# Fitting an antibody to a small helical target

A protein surface that mixes oily side chains with charged and polar ones poses an awkward problem. A binder has to cover the nonpolar parts without stripping water from polar groups that find no new partner. The site here, on an IDEAL domain-containing protein from Brevibacillus, is such a surface: mostly helical, with leucines and aromatic rings among lysine, glutamate and glutamine.

Target: MKINRGSVLSKEYFLAYIKHIMLVFQLNVEEAKRKTEDQLFRGNMYAYGEETRDNFLKAFDELKLRFK

Starting antibody Fv: VH: QVQLVESGGGVVRPGRSLRLSCAASGFTFSDYLMNWVRQAPGKGLEWVAYIRSKRNNKYYRDSVKGRFTISRDDSKNTLYLQMNSLRTEDTAVYYCARDFTDYDSDPFGVLRMDVWGLGTTVTVSS VL: DIVMTQSPLSLSVTPGEPASISCRSSQSSDKSDGYTLADWYLQKPGHSPQLLIYLTLFRASGVPDRFSGSGSGTEYTLKISRVEAEDVGVYYCMQRSELPFTFGQGTKLEIK

Computed backbone of the complex, before any changes:
Amino acid sequence: MKINRGSVLSKEYFLAYIKHIMLVFQLNVEEAKRKTEDQLFRGNMYAYGEETRDNFLKAFDELKLRFK
Amino acid sequence: QVQLVESGGGVVRPGRSLRLSCAASGFTFSDYLMNWVRQAPGKGLEWVAYIRSKRNNKYYRDSVKGRFTISRDDSKNTLYLQMNSLRTEDTAVYYCARDFTDYDSDPFGVLRMDVWGLGTTVTVSS
Amino acid sequence: DIVMTQSPLSLSVTPGEPASISCRSSQSSDKSDGYTLADWYLQKPGHSPQLLIYLTLFRASGVPDRFSGSGSGTEYTLKISRVEAEDVGVYYCMQRSELPFTFGQGTKLEIK
Repeated sequence: MKINRGSVLSKEYFLAYIKHIMLVFQLNVEEAKRKTEDQLFRGNMYAYGEETRDNFLKAFDELKLRFK
Repeated sequence: QVQLVESGGGVVRPGRSLRLSCAASGFTFSDYLMNWVRQAPGKGLEWVAYIRSKRNNKYYRDSVKGRFTISRDDSKNTLYLQMNSLRTEDTAVYYCARDFTDYDSDPFGVLRMDVWGLGTTVTVSS
Repeated sequence: DIVMTQSPLSLSVTPGEPASISCRSSQSSDKSDGYTLADWYLQKPGHSPQLLIYLTLFRASGVPDRFSGSGSGTEYTLKISRVEAEDVGVYYCMQRSELPFTFGQGTKLEIK
């Protein structure tokens, strides 16, 4: 997977990404989070930098409240 | 070498049926979501349906729902599209395209239609 | 259905010059949280479509780094920093945020 170096993926990007995973795989939020961690971050939550990691976690926390 | 080859297209009258096949080779077919995408003559691309790799969940665009059935036979590495009650507006080149994998099958898989077949032509005319 | 509207529909570019193609979704619903995921495909004359950019930002394997994708609100952009002769064809965006997944109408790129 390749993106421009120094790019930060936003919370809004991850809201869209996690919801897409939930839709396509018919997963709950927790399952979609795990799949995103495995497929996008590949076991390194800092693969795209600290701010991107934080935005992912913020998006997950928000979706967790929405989709109990 | 990764390859998708569609077949089963032809010329039929409205109201008839056709079954399209998509033969996969060079990759573990059972690990991938599969799509059908069509292109009417001189027109753009139109997504038709997909089928999930693990649970065989299926989704269709509204204009084909109830008439088309997507299916797969993982033992034969083949994707199918059963098209019933065909209409003139179904005339198109039909492509199969593989999508991403589940984690268990390919840890590098990410959502994308990265391999497309050559297409098979369906013509529905009186 | 989300309608994806591409602009321009036709583009003629001198080799070595940049090109930019935009795609706009018909709605940014509360379900999208103000952001839509999009792919970009190139269909060269006489060929099947090939993936360039997926999930708005990621280049597909083997795609040169002169291709880049971005998105802001309901607008998504494909940029080619230096157009080459092999880049001719029709470019399609596709949204992945809502079913059915929908393509733009296409942008034909030609060399001057």

The prefixes H: and L: mark the antibody's heavy and light chains, each numbered sequentially. Residues without a prefix belong to the target. All structures here, and all verdicts on binding, come from computation rather than experiment. A script chooses the mutations and applies them to the parent sequence, meaning the best design so far. The starting design has no reliably modelled position on the target.

## 1. L:D33E

This mutation lengthens an acidic side chain in CDR-L1 whose contacts are unknown. The variant is predicted to bind about as well as the parent sequence. Its placement is still uncertain, and the aspartate stays.

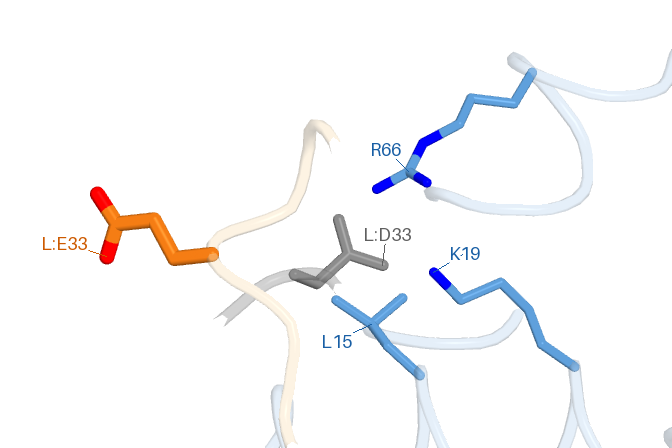
L:D33E near target L15, K19 and R66, with the old side chain gray, the new one orange and target residues blue. Throughout, dashed lines are the polar contacts of just the one model drawn; the text counts only contacts that most of the models share.

## 2. L:Y35W, L:L57V and L:F58Y

A CDR-L1 ring grows, while CDR-L2 gets a shorter aliphatic side chain and an extra hydroxyl. None of the old residues has known contacts. Predicted binding is worse, and with no dependable structure, the cause remains open.

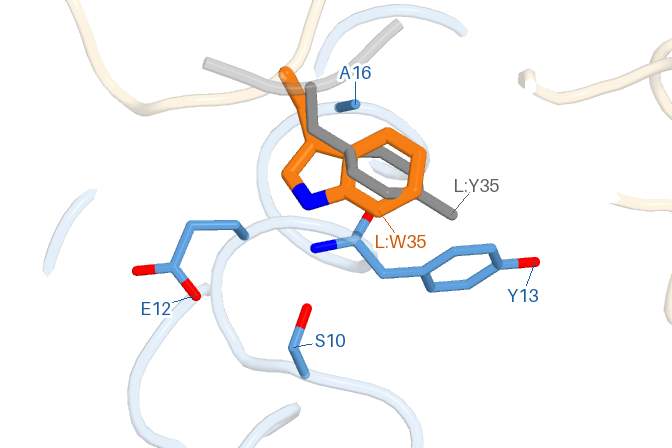
L:Y35W with target S10, E12, Y13 and A16.

## 3. H:Y50M, H:F108G and L:R96V

Large side chains shrink in CDR-H2, CDR-H3 and CDR-L3, again with no known earlier contacts. This variant is predicted to bind better and becomes the parent sequence.

A defined interface now appears. H:M50 rests against V24, the backbone of H:G108 hydrogen-bonds to Y17, and L:V96 lies against H20 while its backbone hydrogen-bonds to it. Removing bulk may let the loops approach more closely, though no single mutation can take the credit.

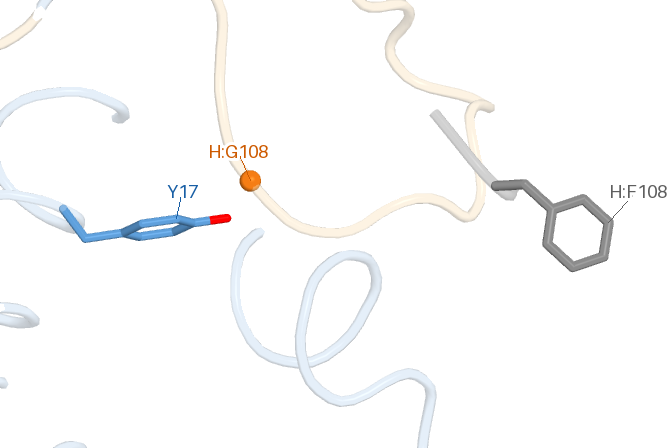
H:F108G with target Y17, the old binder overlaid on the new pose.

## 4. H:D102L, L:S32T and L:L57A

H:D102 in CDR-H3 grazes F25, K35 and Q39, L:S32 in CDR-L1 brushes K19, and L:L57 sits against L9 and Y13. Replacing all three leaves predicted binding about level, so the parent sequence stands.

H:L102 settles against F25 and K35, and H:F100 meets V24. However, neither new light-chain residue keeps a lasting contact, and H:V110 leaves H20 and F25. The gains and losses plausibly cancel.

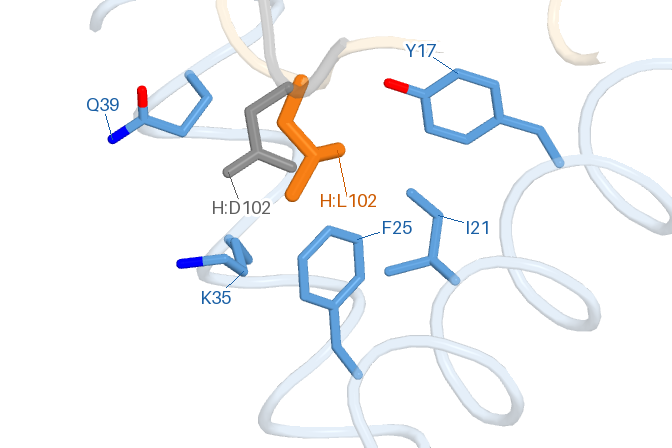
H:D102L with target Y17, I21, F25, K35 and Q39, the old binder overlaid on the new pose.

## 5. H:L33N

A CDR-H1 leucine that just reaches V24 becomes a polar amide. The result is predicted to bind worse and loses its defined placement. Even this marginal contact may lie in surroundings too oily for asparagine.

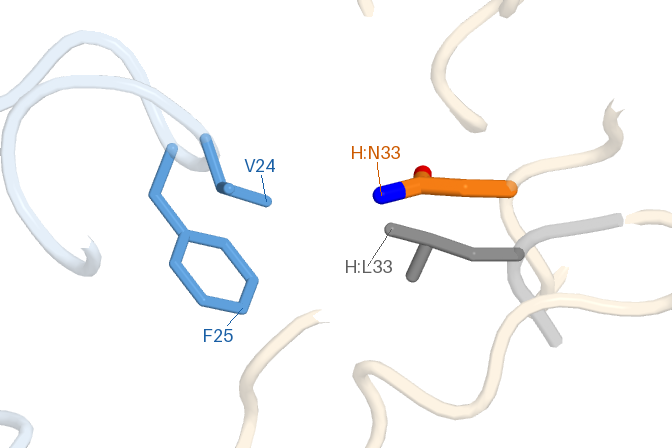
H:L33N with target V24 and F25.

## 6. L:Y35I

The tyrosine lying against E12 and Y13 becomes isoleucine. Predicted binding hardly moves, and the mutation is not kept.

Isoleucine retains only the E12 contact. Elsewhere, H:M50 and H:Y59 let go of V24, and H:D102 replaces H:V110 against F25. The ring appears dispensable in this background.

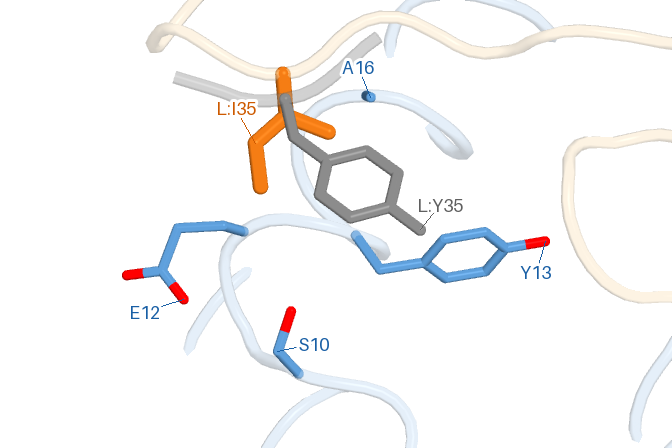
L:Y35I with target S10, E12, Y13 and A16.

## 7. H:M50L and H:S105D

The methionine against V24 becomes branched, and a CDR-H3 serine skimming R42 becomes acidic. Together they are predicted to bind worse, with no clear binding geometry. Leucine may fit less easily than flexible methionine, or aspartate may be unwelcome in an already acidic loop.

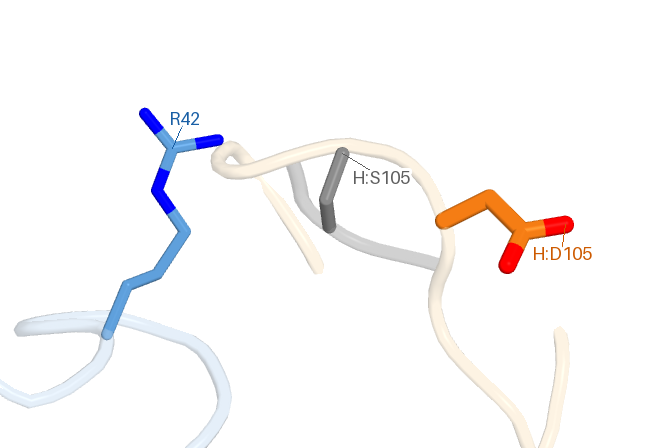
H:S105D with target R42, the variant overlaid on the earlier design's pose.

## 8. H:D104S and L:V96K

H:D104 in CDR-H3 lightly touches Q39, while L:V96 holds H20. The prediction is essentially a tie, and neither mutation carries forward.

H:S104 sits closer against Q39, and nearby residues gain contacts with F25 and Q39. L:K96 preserves both interactions with H20, probably because the hydrogen bond uses its backbone and its hydrocarbon stem can stand in for valine.

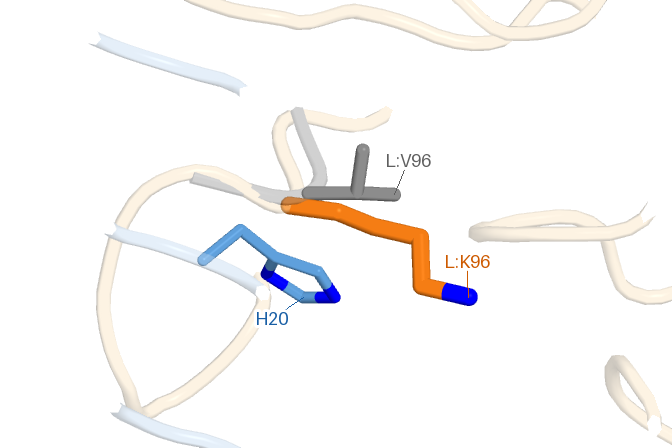
L:V96K with target H20.

## 9. L:L37Q

This CDR-L1 leucine nestles among Y13, A16 and H20. With glutamine there, the antibody is predicted to bind worse and can no longer be placed reliably. The likely cost is burying an amide where leucine supplies a nonpolar surface.

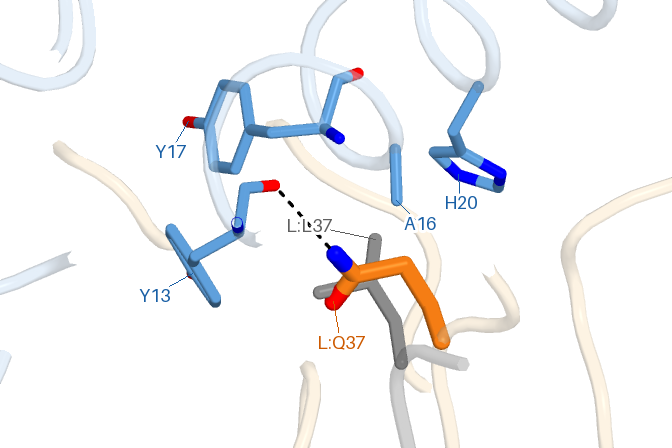
L:L37Q with target Y13, A16, Y17 and H20.

## 10. H:R52W, H:G109Y and L:L37Y

H:R52 in CDR-H2 lies against F25 and hydrogen-bonds to its backbone. H:G109 in CDR-H3 skims Y17, H20 and I21, and L:L37 contacts Y13, A16 and H20. With all three made aromatic, the variant is predicted to bind far worse.

No dependable pose remains. Crowding and loss of the arginine's hydrogen bond are both plausible causes, but their effects cannot be separated.

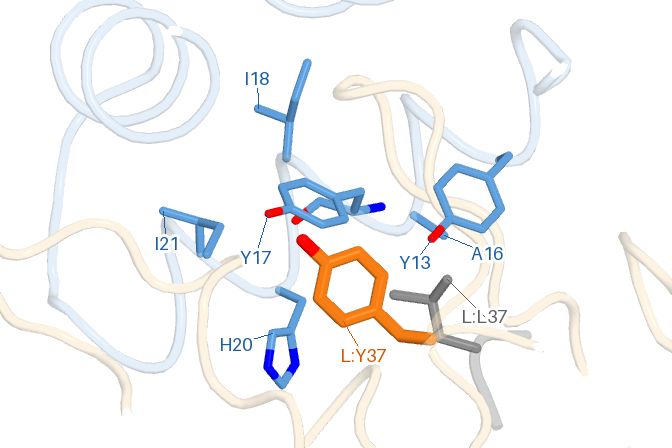
L:L37Y with target Y13, A16, Y17, I18, H20 and I21, the variant overlaid on the earlier design's pose.

## 11. L:T36V

A methyl replaces a hydroxyl on a CDR-L1 residue with no lasting target contact. The variant is predicted to bind far better and takes over as the parent sequence.

Valine itself only brushes A16, and most of the change is around it. The L:Y35 backbone hydrogen-bonds to K19, L:E98 forms a salt bridge with K19, and L:S97 hydrogen-bonds to the A16 backbone. L:D33 loses its contact with L15 but escapes the like charge of E62, while H:V110 leaves F25. Valine may seat the light-chain loops so that their polar groups line up better.

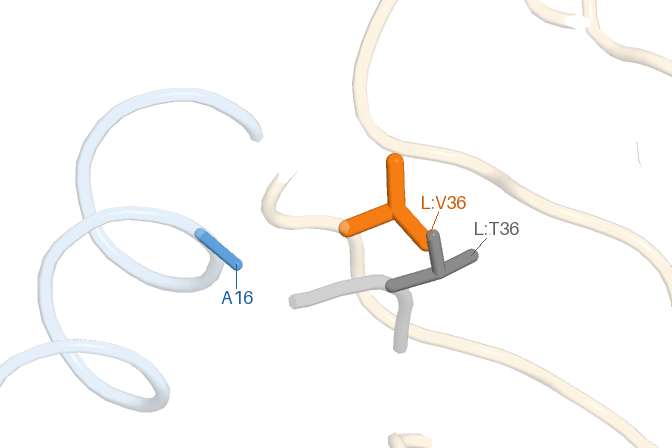
L:T36V with target A16.

## 12. H:R52T

The arginine holding F25 shortens to threonine, and predicted binding is worse. Threonine only grazes V24. H:M50 and H:Y59 lose V24 and L:S97 loses its bond to A16, although H:D102 gains a salt bridge with K35. Arginine's reach to the target backbone seems to steady the wider interface.

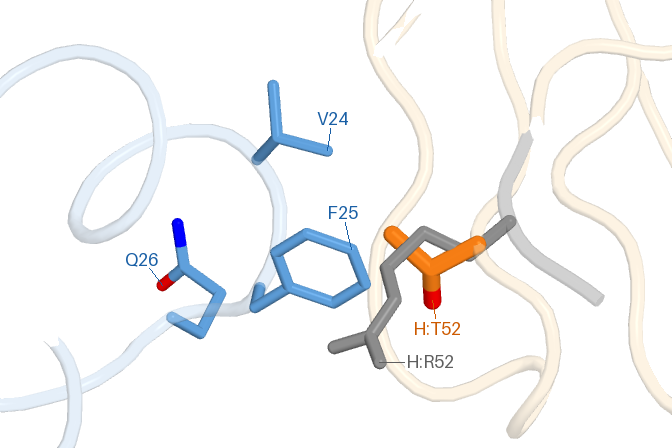
H:R52T with target V24, F25 and Q26.

## 13. L:D33N

L:D33 now forms salt bridges with K19 and R66. Its neutral look-alike, asparagine, is predicted to bind worse.

Only glancing contacts with L15, K19 and R66 remain, and the bond from L:Y35 to K19 disappears. Charge is probably what matters, which fits the level result for glutamate, although that comparison lacks a defined pose.

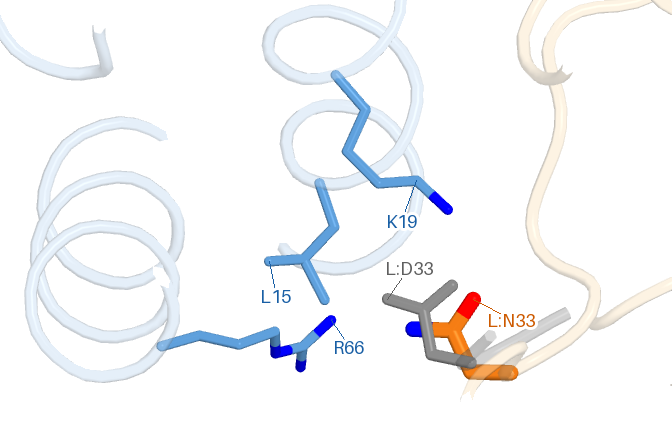
L:D33N with target L15, K19 and R66.

## 14. H:V110L and L:E98Y

H:V110 in CDR-H3 fits against Y17, H20 and I21, while L:E98 in CDR-L3 pairs with K19. Changing both worsens predicted binding.

The leucine meets Q39 instead, and tyrosine offers K19 a hydrogen bond in place of a salt bridge. Contacts with V24 and A16 are also lost. A displaced loop, the missing charge or both could be responsible.

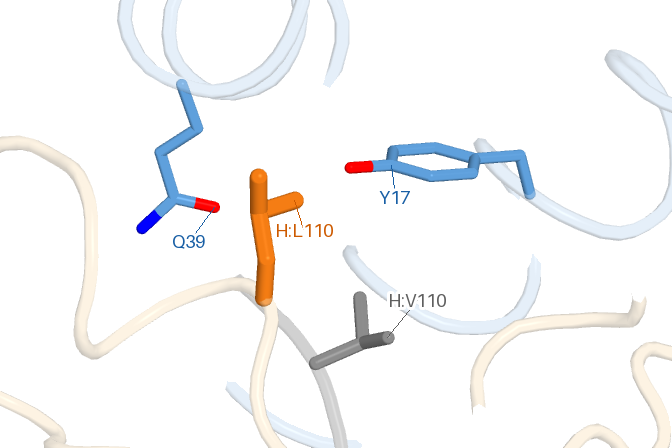
H:V110L with target Y17 and Q39, the old binder overlaid on the new pose.

## 15. H:D106L and H:G109K

Both CDR-H3 residues make only faint contacts, H:D106 with Q39 and R42, and H:G109 with Y17, I21, F25 and Q39. The variant is predicted to bind much the same and is set aside.

Neither new side chain engages the target, and H:P107 leaves M1. This stretch may accommodate them by turning toward solvent.

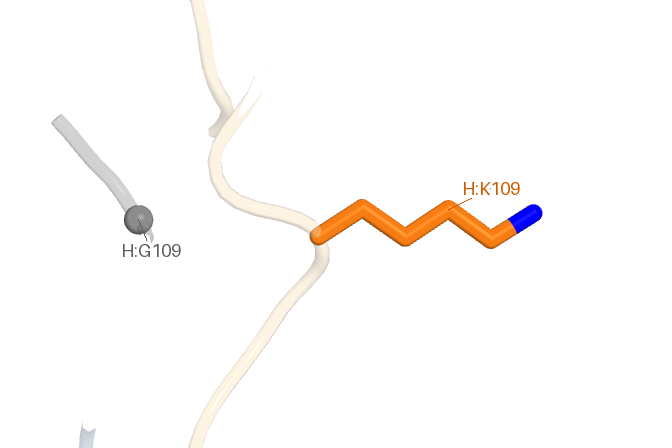
H:G109K, with the old binder overlaid on the new pose.

## 16. H:D106S and L:S97T

The aspartate near Q39 and R42 becomes serine, and the CDR-L3 serine bonded to the A16 backbone gains a methyl. Better binding is predicted, making this the parent sequence.

H:S106 has no persistent contact, while L:T97 presses against A16 and K19. H:R52 replaces H:Y59 in bonding to the V24 backbone, and H:P107 leaves M1. Threonine's added packing is a plausible explanation, but neither mutation is tested alone.

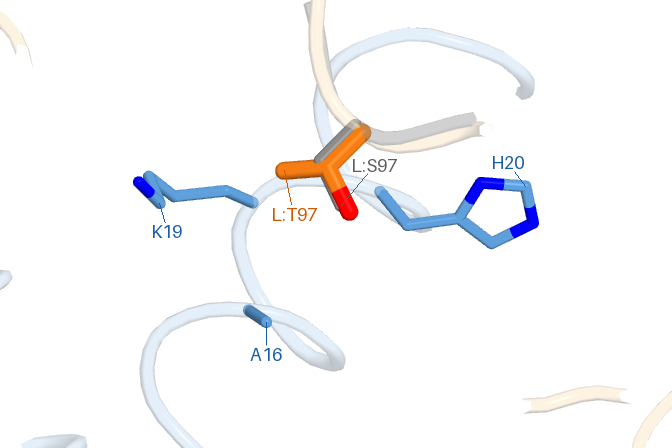
L:S97T with target A16, K19 and H20.

## 17. H:Y103D

A CDR-H3 tyrosine without a stable contact becomes aspartate. Predicted binding is about unchanged, so the tyrosine stays.

Aspartate also stays clear of the target, which likely explains the tolerance. Elsewhere, the V24 backbone bond returns from H:R52 to H:Y59, L:T97 bonds to the A16 backbone, and L:Y54 meets M1.

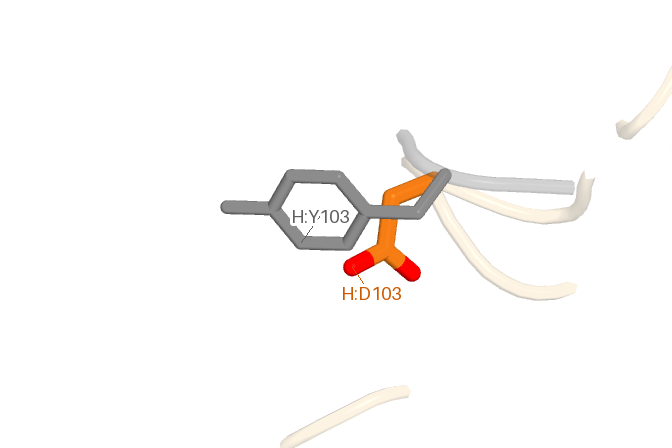
H:Y103D, with no target residue near enough to draw.

## What the predictions favor

The best design is variant 16, carrying H:Y50M, H:D106S, H:F108G, L:T36V, L:R96V and L:S97T. It is predicted to bind far better than the start, with moderate confidence in the modelled interface.

Final design: VH: QVQLVESGGGVVRPGRSLRLSCAASGFTFSDYLMNWVRQAPGKGLEWVAMIRSKRNNKYYRDSVKGRFTISRDDSKNTLYLQMNSLRTEDTAVYYCARDFTDYDSSPGGVLRMDVWGLGTTVTVSS VL: DIVMTQSPLSLSVTPGEPASISCRSSQSSDKSDGYVLADWYLQKPGHSPQLLIYLTLFRASGVPDRFSGSGSGTEYTLKISRVEAEDVGVYYCMQVTELPFTFGQGTKLEIK

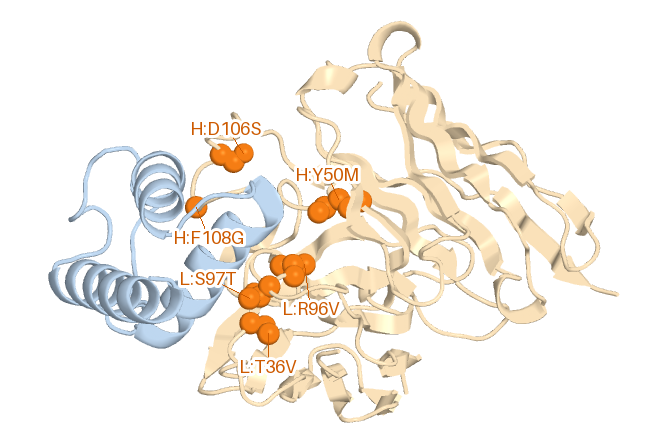
The final complex, with the target pale blue, the binder pale orange and side chains that differ from the start as orange spheres.

The predictions favor compact nonpolar side chains along the helix bearing Y13, A16, Y17 and H20, especially leucine at L:37 and valine at L:36. CDR-L2 extends this cover to L9 and L40, and L:L99 and L:F101 meet L23. L:96 holds H20 partly through its backbone and appears to accept valine or lysine.

Around that core, they favor matched polar partners. These include an acid at L:33 for K19 and R66, and a long hydrogen-bond donor, arginine, at H:52 for the V24 and F25 backbone. H:F100 covers those same two residues, while H:N57 and H:Y59 hydrogen-bond to Q26.

The changes to avoid are polar amides at L:37 or H:33, neutralizing L:33, shortening H:52, and adding several bulky rings to the interface at once. CDR-H3 positions facing away from the target, such as H:103, appear to leave more freedom.